Fitting a minibinder to an RNA-binding S4 domain protein

The binder covers a mixed surface on its target, an RNA-binding S4 domain-containing protein from Bacteroidota. Helices and neighbouring loops offer greasy methionine, isoleucine and phenylalanine side chains among acidic ones.

The target: MAENVRVDKWLWAVRIYKTRSQATDACRKGHISIGDLPVKPSRIVHAGETVKVRKDQVVRSFKVVKLAEKRMSAKFVLDFLEDVTPPEEREIIEMQKNMRWITREKGTGRPTKKDRRDLDEFFDF

The starting binder, 64 residues with two helices: GFEEFLEILRELKREYKATLRAKLKAVGGKDRAKAYEIAREERRKYIIKLYKIMKAYFEQQANQ

Modelled complex:
Amino acid sequence: MAENVRVDKWLWAVRIYKTRSQATDACRKGHISIGDLPVKPSRIVHAGETVKVRKDQVVRSFKVVKLAEKRMSAKFVLDFLEDVTPPEEREIIEMQKNMRWITREKGTGRPTKKDRRDLDEFFDF
Amino acid sequence: GFEEFLEILRELKREYKATLRAKLKAVGGKDRAKAYEIAREERRKYIIKLYKIMKAYFEQQANQ
């Protein structure tokens, strides 16, 4: 009845990470948490739990709707998870998107390749 | 200019790293859940300030 699905496998299955290795590594680095505690890659995940994912400089929160053992097409992902990321973190996500737009608007100074390289050091976290 | 802008960001990053180290030292190595929460919150504060400063700089450049 209930399936035993590892959190690293589930993260890969619902396309949060491109590969199993990336999902496993994220768990080992403490980037994946359930109940505000970092989890091991082998932690079994259950429907109704909320998985917090630190990726791309933001923390997204996903409620597990359905378990999955096989990687699915992107169009099915929303059947298996619900994005419940808090509003304050959504603001950071929108700032990231808006920054790319602002630097590309006509009449703005677009960062040069050197400027982008000089800015990269500030995004190491 | 751009160099002054970079120096503002470097100061921000130094302050973030110093604050994080101090808070993690105060917790110690035994409470991993609290250390994780502190790191997440300090990183969030840093990222918000970083984007606000960058937004202001590039918007000012657009008005020149």

All structures and binding outcomes here are computed predictions, and none has been measured. Each trial makes replacements in the current lead, the best binder so far, and is judged against it.

Q: Would tyrosine in place of Leu9, with phenylalanine in place of Tyr46, mature affinity?

A: No, predicted affinity erodes. Leu9, on the first helix, rests against target Phe122, while Tyr46, on the second, hydrogen-bonds to that residue's backbone. Phenylalanine lacks the necessary hydroxyl, but the variant cannot be placed reliably, and this trial cannot divide the blame.

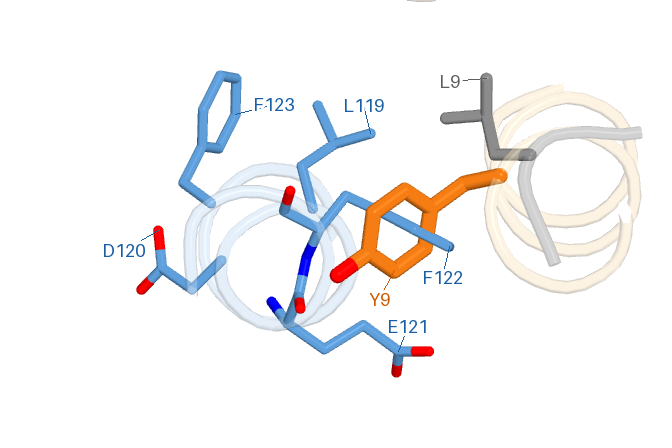
Tyrosine (orange) in place of Leu9 (gray), laid onto the earlier pose, with target Leu119 through Phe123 (blue). These views use one predicted model apiece and draw its polar contacts as dashes; some don't hold up in repeat predictions, and the text doesn't count them.

Q: Should phenylalanine in place of Ile48 keep, gain or lose binding?

A: It is expected to keep it. This second-helix position still meets target Ile92 and Met95, and the ring also reaches Glu91, without evident benefit.

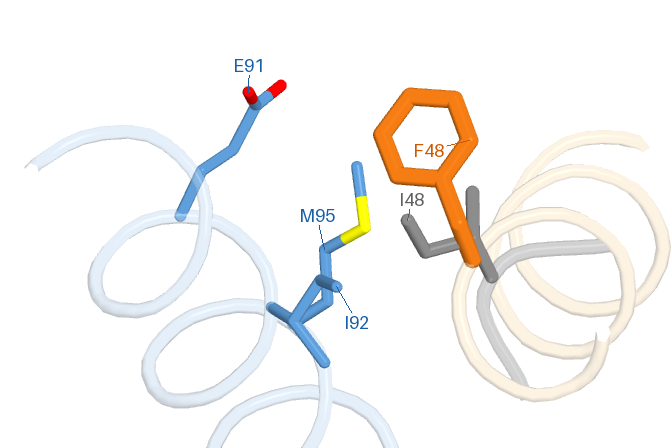
Phenylalanine in place of Ile48, with target Glu91, Ile92 and Met95.

Q: Stronger or weaker, with asparagine in place of Tyr36?

A: Neither, as modelled. The second-helix tyrosine hydrogen-bonds to target Ser33 and touches Pro38. Asparagine makes no lasting contact, so those interactions appear dispensable.

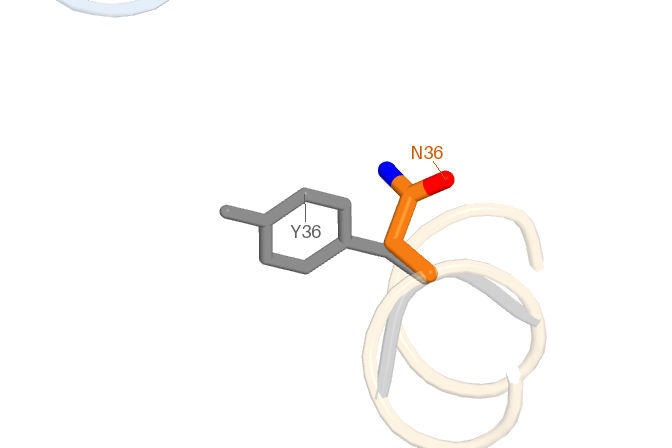
Asparagine in place of Tyr36, the old binder laid onto the new pose, with no target residue close enough to draw.

Q: Does asparagine in place of Leu9 improve affinity?

A: No, computed affinity falls, and the pose is uncertain. Both variants that alter Leu9 fare worse, suggesting that target Phe122 prefers a compact, nonpolar neighbour here.

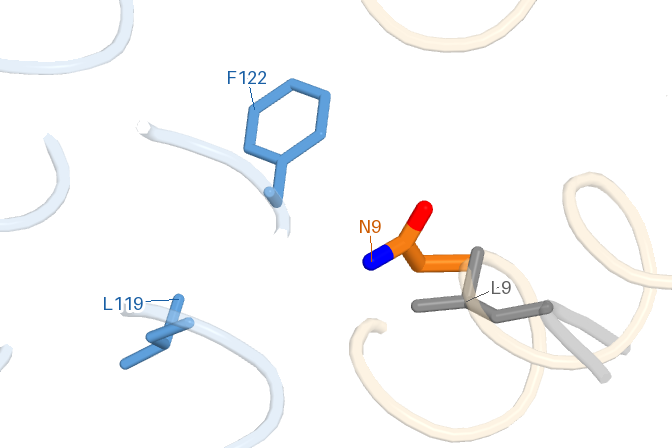
Asparagine in place of Leu9, with target Leu119 and Phe122.

Q: Is binding kept, gained or lost with lysine in place of Tyr36 and tyrosine in place of Lys52?

A: Kept, the prediction says. Position 36 again lets go of the target, and farther along the second helix, tyrosine only grazes target Met95, where lysine lay against it.

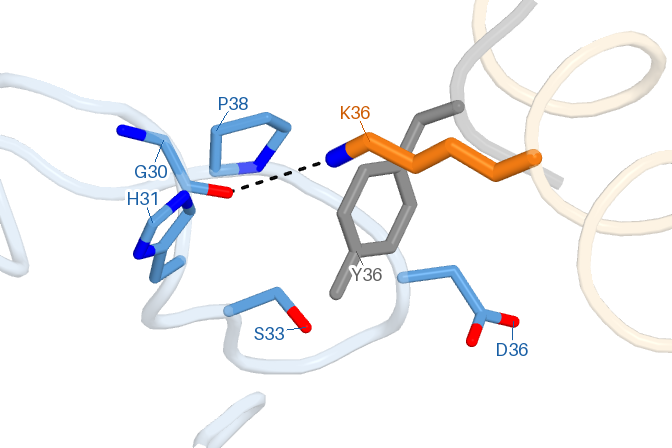
Lysine in place of Tyr36, with target Ser33, Asp36 and Pro38.

Q: Which word fits serine in place of Ala62, stronger or weaker?

A: Neither; predicted binding is about equal. Near the binder's end, serine sits more snugly against target Thr108, while binder Arg43 loses its hydrogen bond to the backbone of target Gln57.

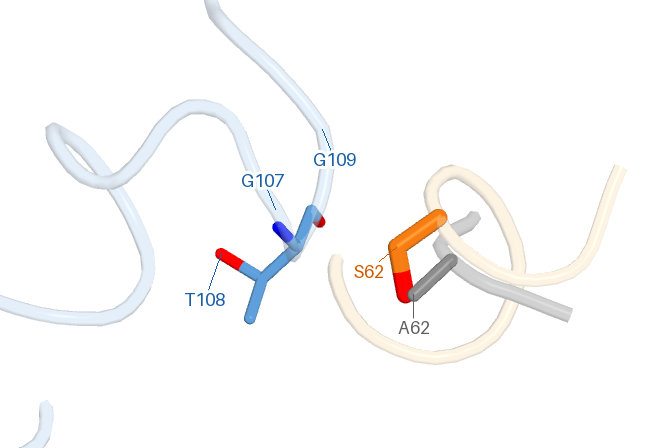
Serine in place of Ala62, with target Gly107, Thr108 and Gly109.

Q: Would arginine in place of Phe2 count as affinity-maturing?

A: No, modelled affinity stays flat. At the start of the first helix, packing against target Asp115 gives way to salt bridges with Asp115 and Asp118. Repulsion from nearby target Lys114 may offset them.

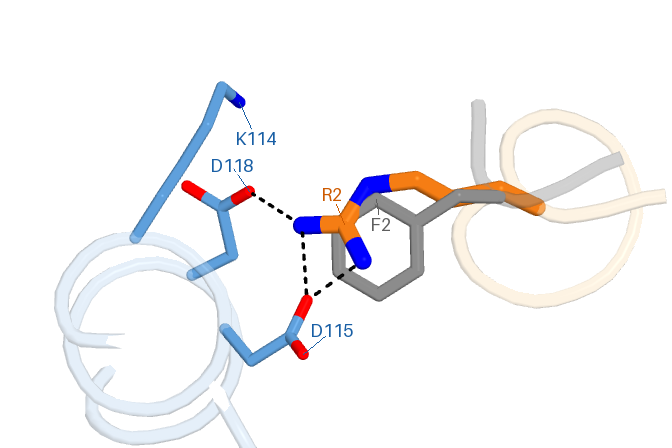
Arginine in place of Phe2, with target Lys114, Asp115 and Asp118.

Q: Does methionine in place of Lys17 keep, gain or lose binding?

A: It is predicted to keep it, though the variant's pose is unreliable. The first-helix lysine has no persistent target contact to give up.

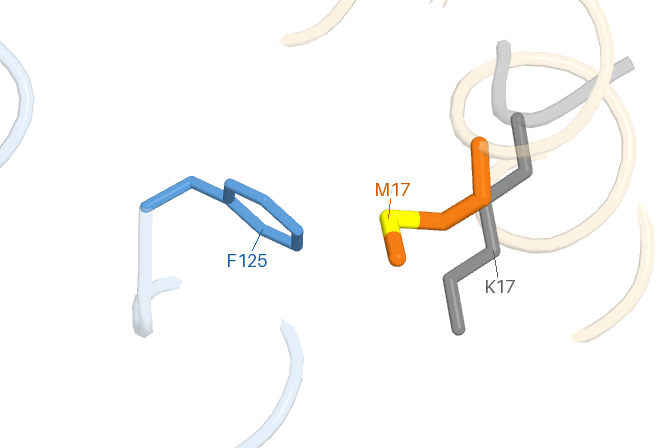
Methionine in place of Lys17, with target Phe125.

Q: Stronger or weaker, with glutamine in place of Phe2 and alanine in place of Leu50?

A: Weaker, by prediction, and with no dependable pose. Binder Phe2 normally touches target Asp115, and Leu50, on the second helix, nestles against target Phe122 and Phe123. Alanine may be too short to reach those rings, but the two replacements are not tested separately.

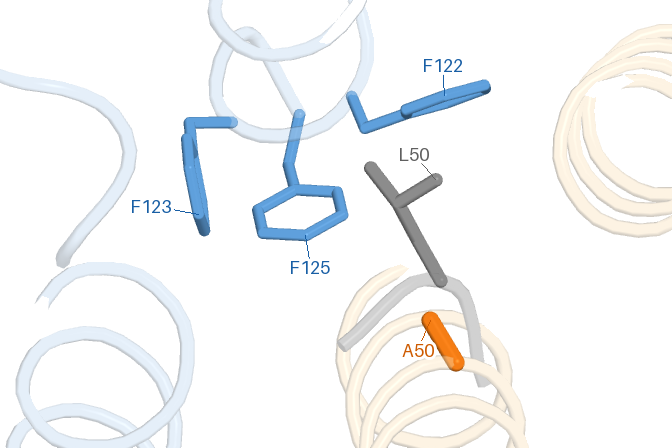
Alanine in place of Leu50, with target Phe122, Phe123 and Phe125.

Q: Would arginine in place of Glu37, with leucine in place of Ile47, mature affinity?

A: Yes, predicted affinity rises, and this variant becomes the current lead. Both replacements sit on the second helix. Where glutamate had no stable partner, arginine forms a salt bridge with target Asp36. Leucine retains contact with target Ile92 and adds Phe125. Elsewhere, binder Arg10 gains a salt bridge to target Glu121. Better charge matching, better packing or both could be responsible.

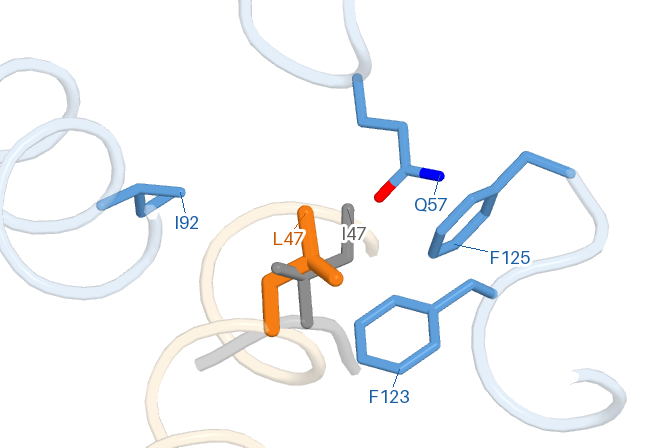
Leucine in place of Ile47, with target Gln57, Ile92, Phe123 and Phe125.

Q: Should isoleucine in place of Lys55 keep, gain or lose binding?

A: It is expected to gain, and the replacement joins the current lead. The second-helix lysine only brushes target Met99, whereas isoleucine settles among Met95, Asn98, Met99 and Ile102. This mostly greasy patch probably suits a branched hydrocarbon better than a flexible, charged chain. Binder Tyr16 also picks up contact with target Phe125.

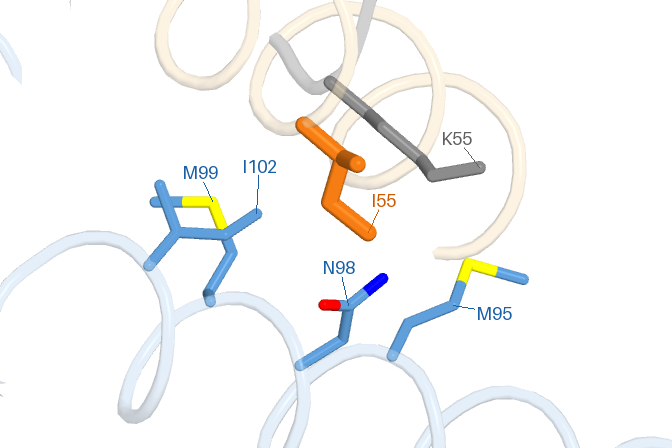
Isoleucine in place of Lys55, with target Met95, Asn98, Met99 and Ile102.

Q: Is binding stronger or weaker with histidine in place of Arg10 and arginine in place of Glu59?

A: About equal, as computed. On the first helix, histidine trades the salt bridge with target Glu121 for a hydrogen bond and still touches Phe122. On the second, either side chain at position 59 leans on target Ile102.

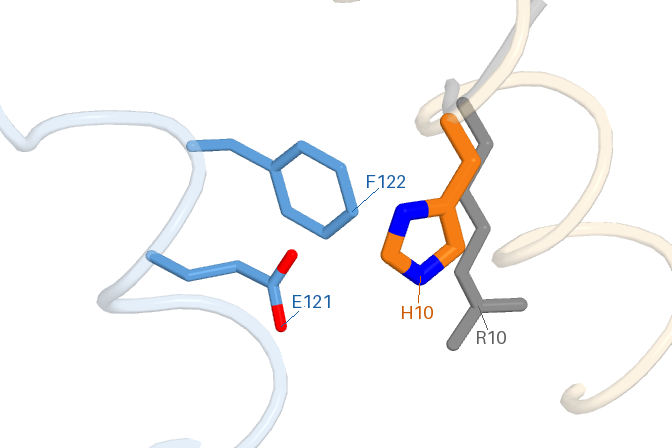
Histidine in place of Arg10, with target Glu121 and Phe122.

Q: Is serine in place of Leu50 an affinity-maturing change?

A: No, it erodes predicted affinity. Small, polar serine loses touch with target Phe122 and Phe123. Binder Leu6 and Leu47 also lose packing against that pair, and Tyr46 loses its hydrogen bond to the target backbone. Leucine seems to support the whole cluster, which fits the earlier result involving alanine here.

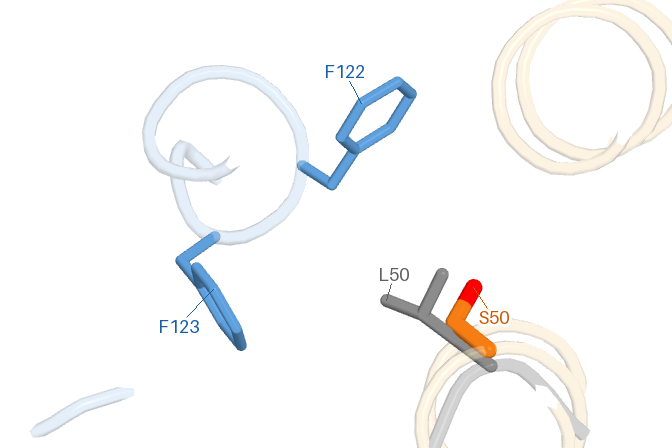
Serine in place of Leu50, with target Phe122 and Phe123.

Q: Is binding kept, gained or lost with leucine in place of Met54?

A: It is predicted to hold. This second-helix position retains target Met99 and Phe123 and adds Leu119, but binder Phe5 loses that same partner, perhaps making an even trade.

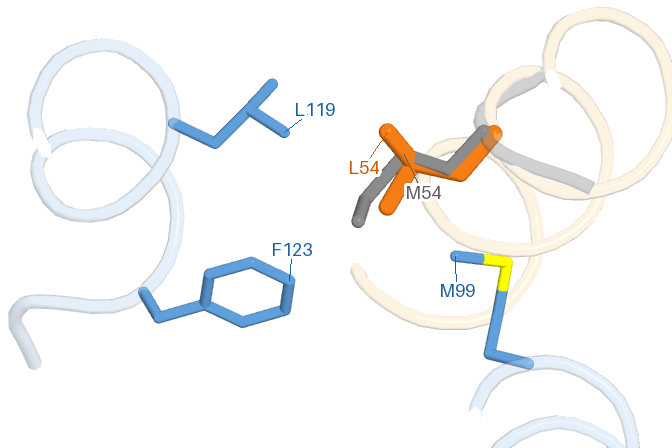
Leucine in place of Met54, with target Met99, Leu119 and Phe123.

Q: Stronger or weaker, with histidine in place of Phe2?

A: Neither, in the model. Packing against target Asp115 and Asp118 becomes hydrogen bonding, while binder Leu6 and Gln61 lose touch with target Phe122 and Gly109, respectively. As with arginine, polar partners for these aspartates bring no net advantage.

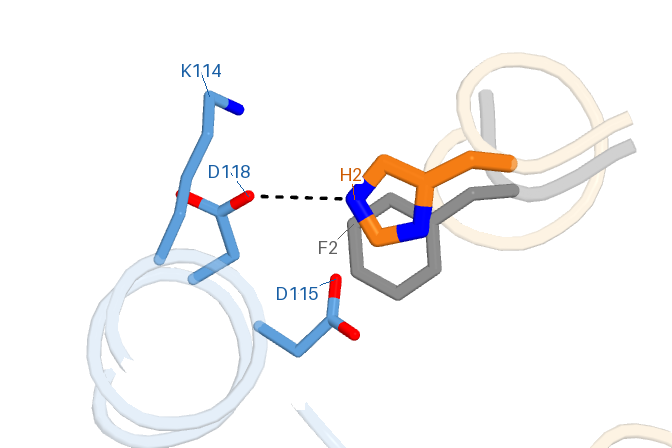
Histidine in place of Phe2, with target Lys114, Asp115 and Asp118.

Q: Would lysine in place of Arg21 improve affinity?

A: No, computed affinity stays level. The charge is conserved, and neither side chain consistently reaches the target from this spot on the first helix.

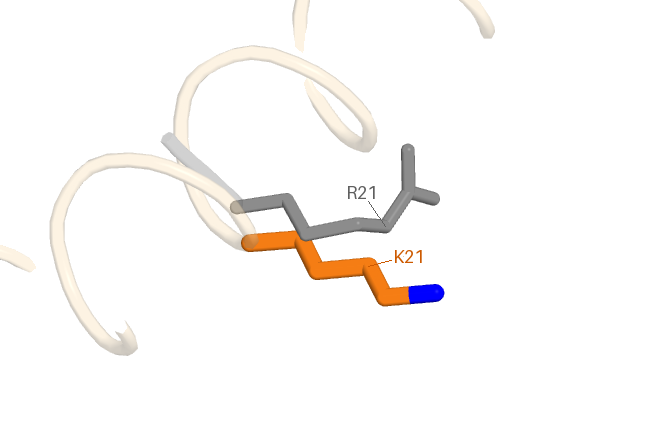
Lysine in place of Arg21, with no target residue close enough to draw.

Q: Should tyrosine in place of Arg43 keep, gain or lose binding?

A: A gain is predicted, making this the current lead. On the second helix, arginine hydrogen-bonds to the backbone of target Gln57, pairs with Glu89 and touches Phe125. Tyrosine hydrogen-bonds to Gln57 and to the backbone of Asp124, and lies against the latter residue.

Meanwhile, binder Arg40 takes over the old bonds to target Gln57 and Glu89, leaving both a salt bridge with target Asp36 and the like charge of target Lys52. Binder Tyr16 loses target Phe125. The benefit may come from this whole rearrangement as well as from the ring.

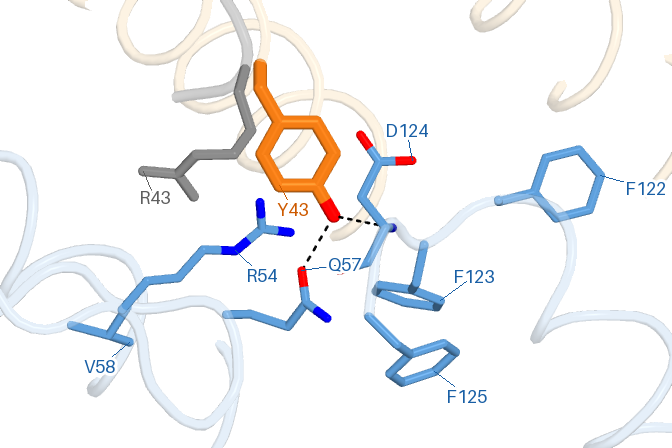
Tyrosine in place of Arg43, with target residues including Arg54, Gln57, Asp124 and Phe125.

Q: Which fits threonine in place of Leu6, stronger or weaker?

A: Neither; modelled binding is about equal, so leucine stays. The smaller first-helix side chain keeps target Phe122 but loses Asp118, while binder Phe2 gains contact with target Leu119.

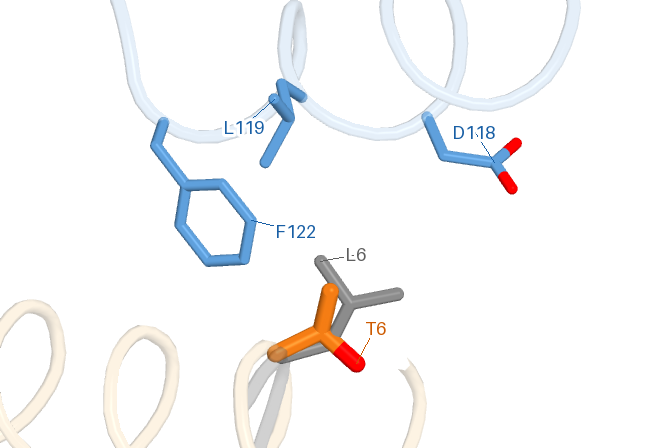
Threonine in place of Leu6, with target Asp118, Leu119 and Phe122.

The best design overall carries arginine in place of Glu37, tyrosine in place of Arg43, leucine in place of Ile47 and isoleucine in place of Lys55. It is predicted to bind far better than the start, with a confidently modelled interface.

Its sequence: GFEEFLEILRELKREYKATLRAKLKAVGGKDRAKAYRIAREEYRKYLIKLYKIMIAYFEQQANQ

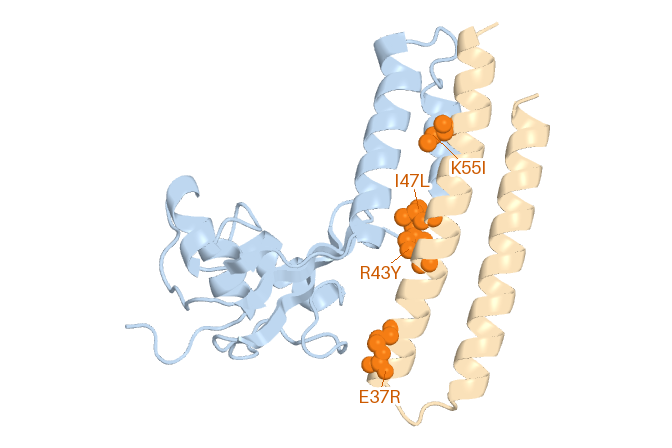
The final complex, with the target pale blue, the binder pale orange and side chains that differ from the start as orange spheres.

What does this target want? The predictions favor nonpolar packing around its Phe122 and Phe123, supplied by binder Leu9, Leu47 and Leu50, with Tyr46 bonding to the adjoining backbone. The target's helical face from Ile92 to Ile102 meets binder Ile48, Tyr51, Met54, Ile55 and Phe58, and prefers isoleucine to lysine at binder position 55.

Around that core, they favor tyrosine at binder position 43, linking target Gln57 and Asp124. Binder arginines 10, 37 and 40 face acidic partners, though Arg37 and Leu47 are only tested together. Binder positions 2, 6, 36, 48 and 54 tolerate some change without gain. The replacements to avoid are polar ones at Leu9 and small or polar ones at Leu50, both beside the target's Phe122.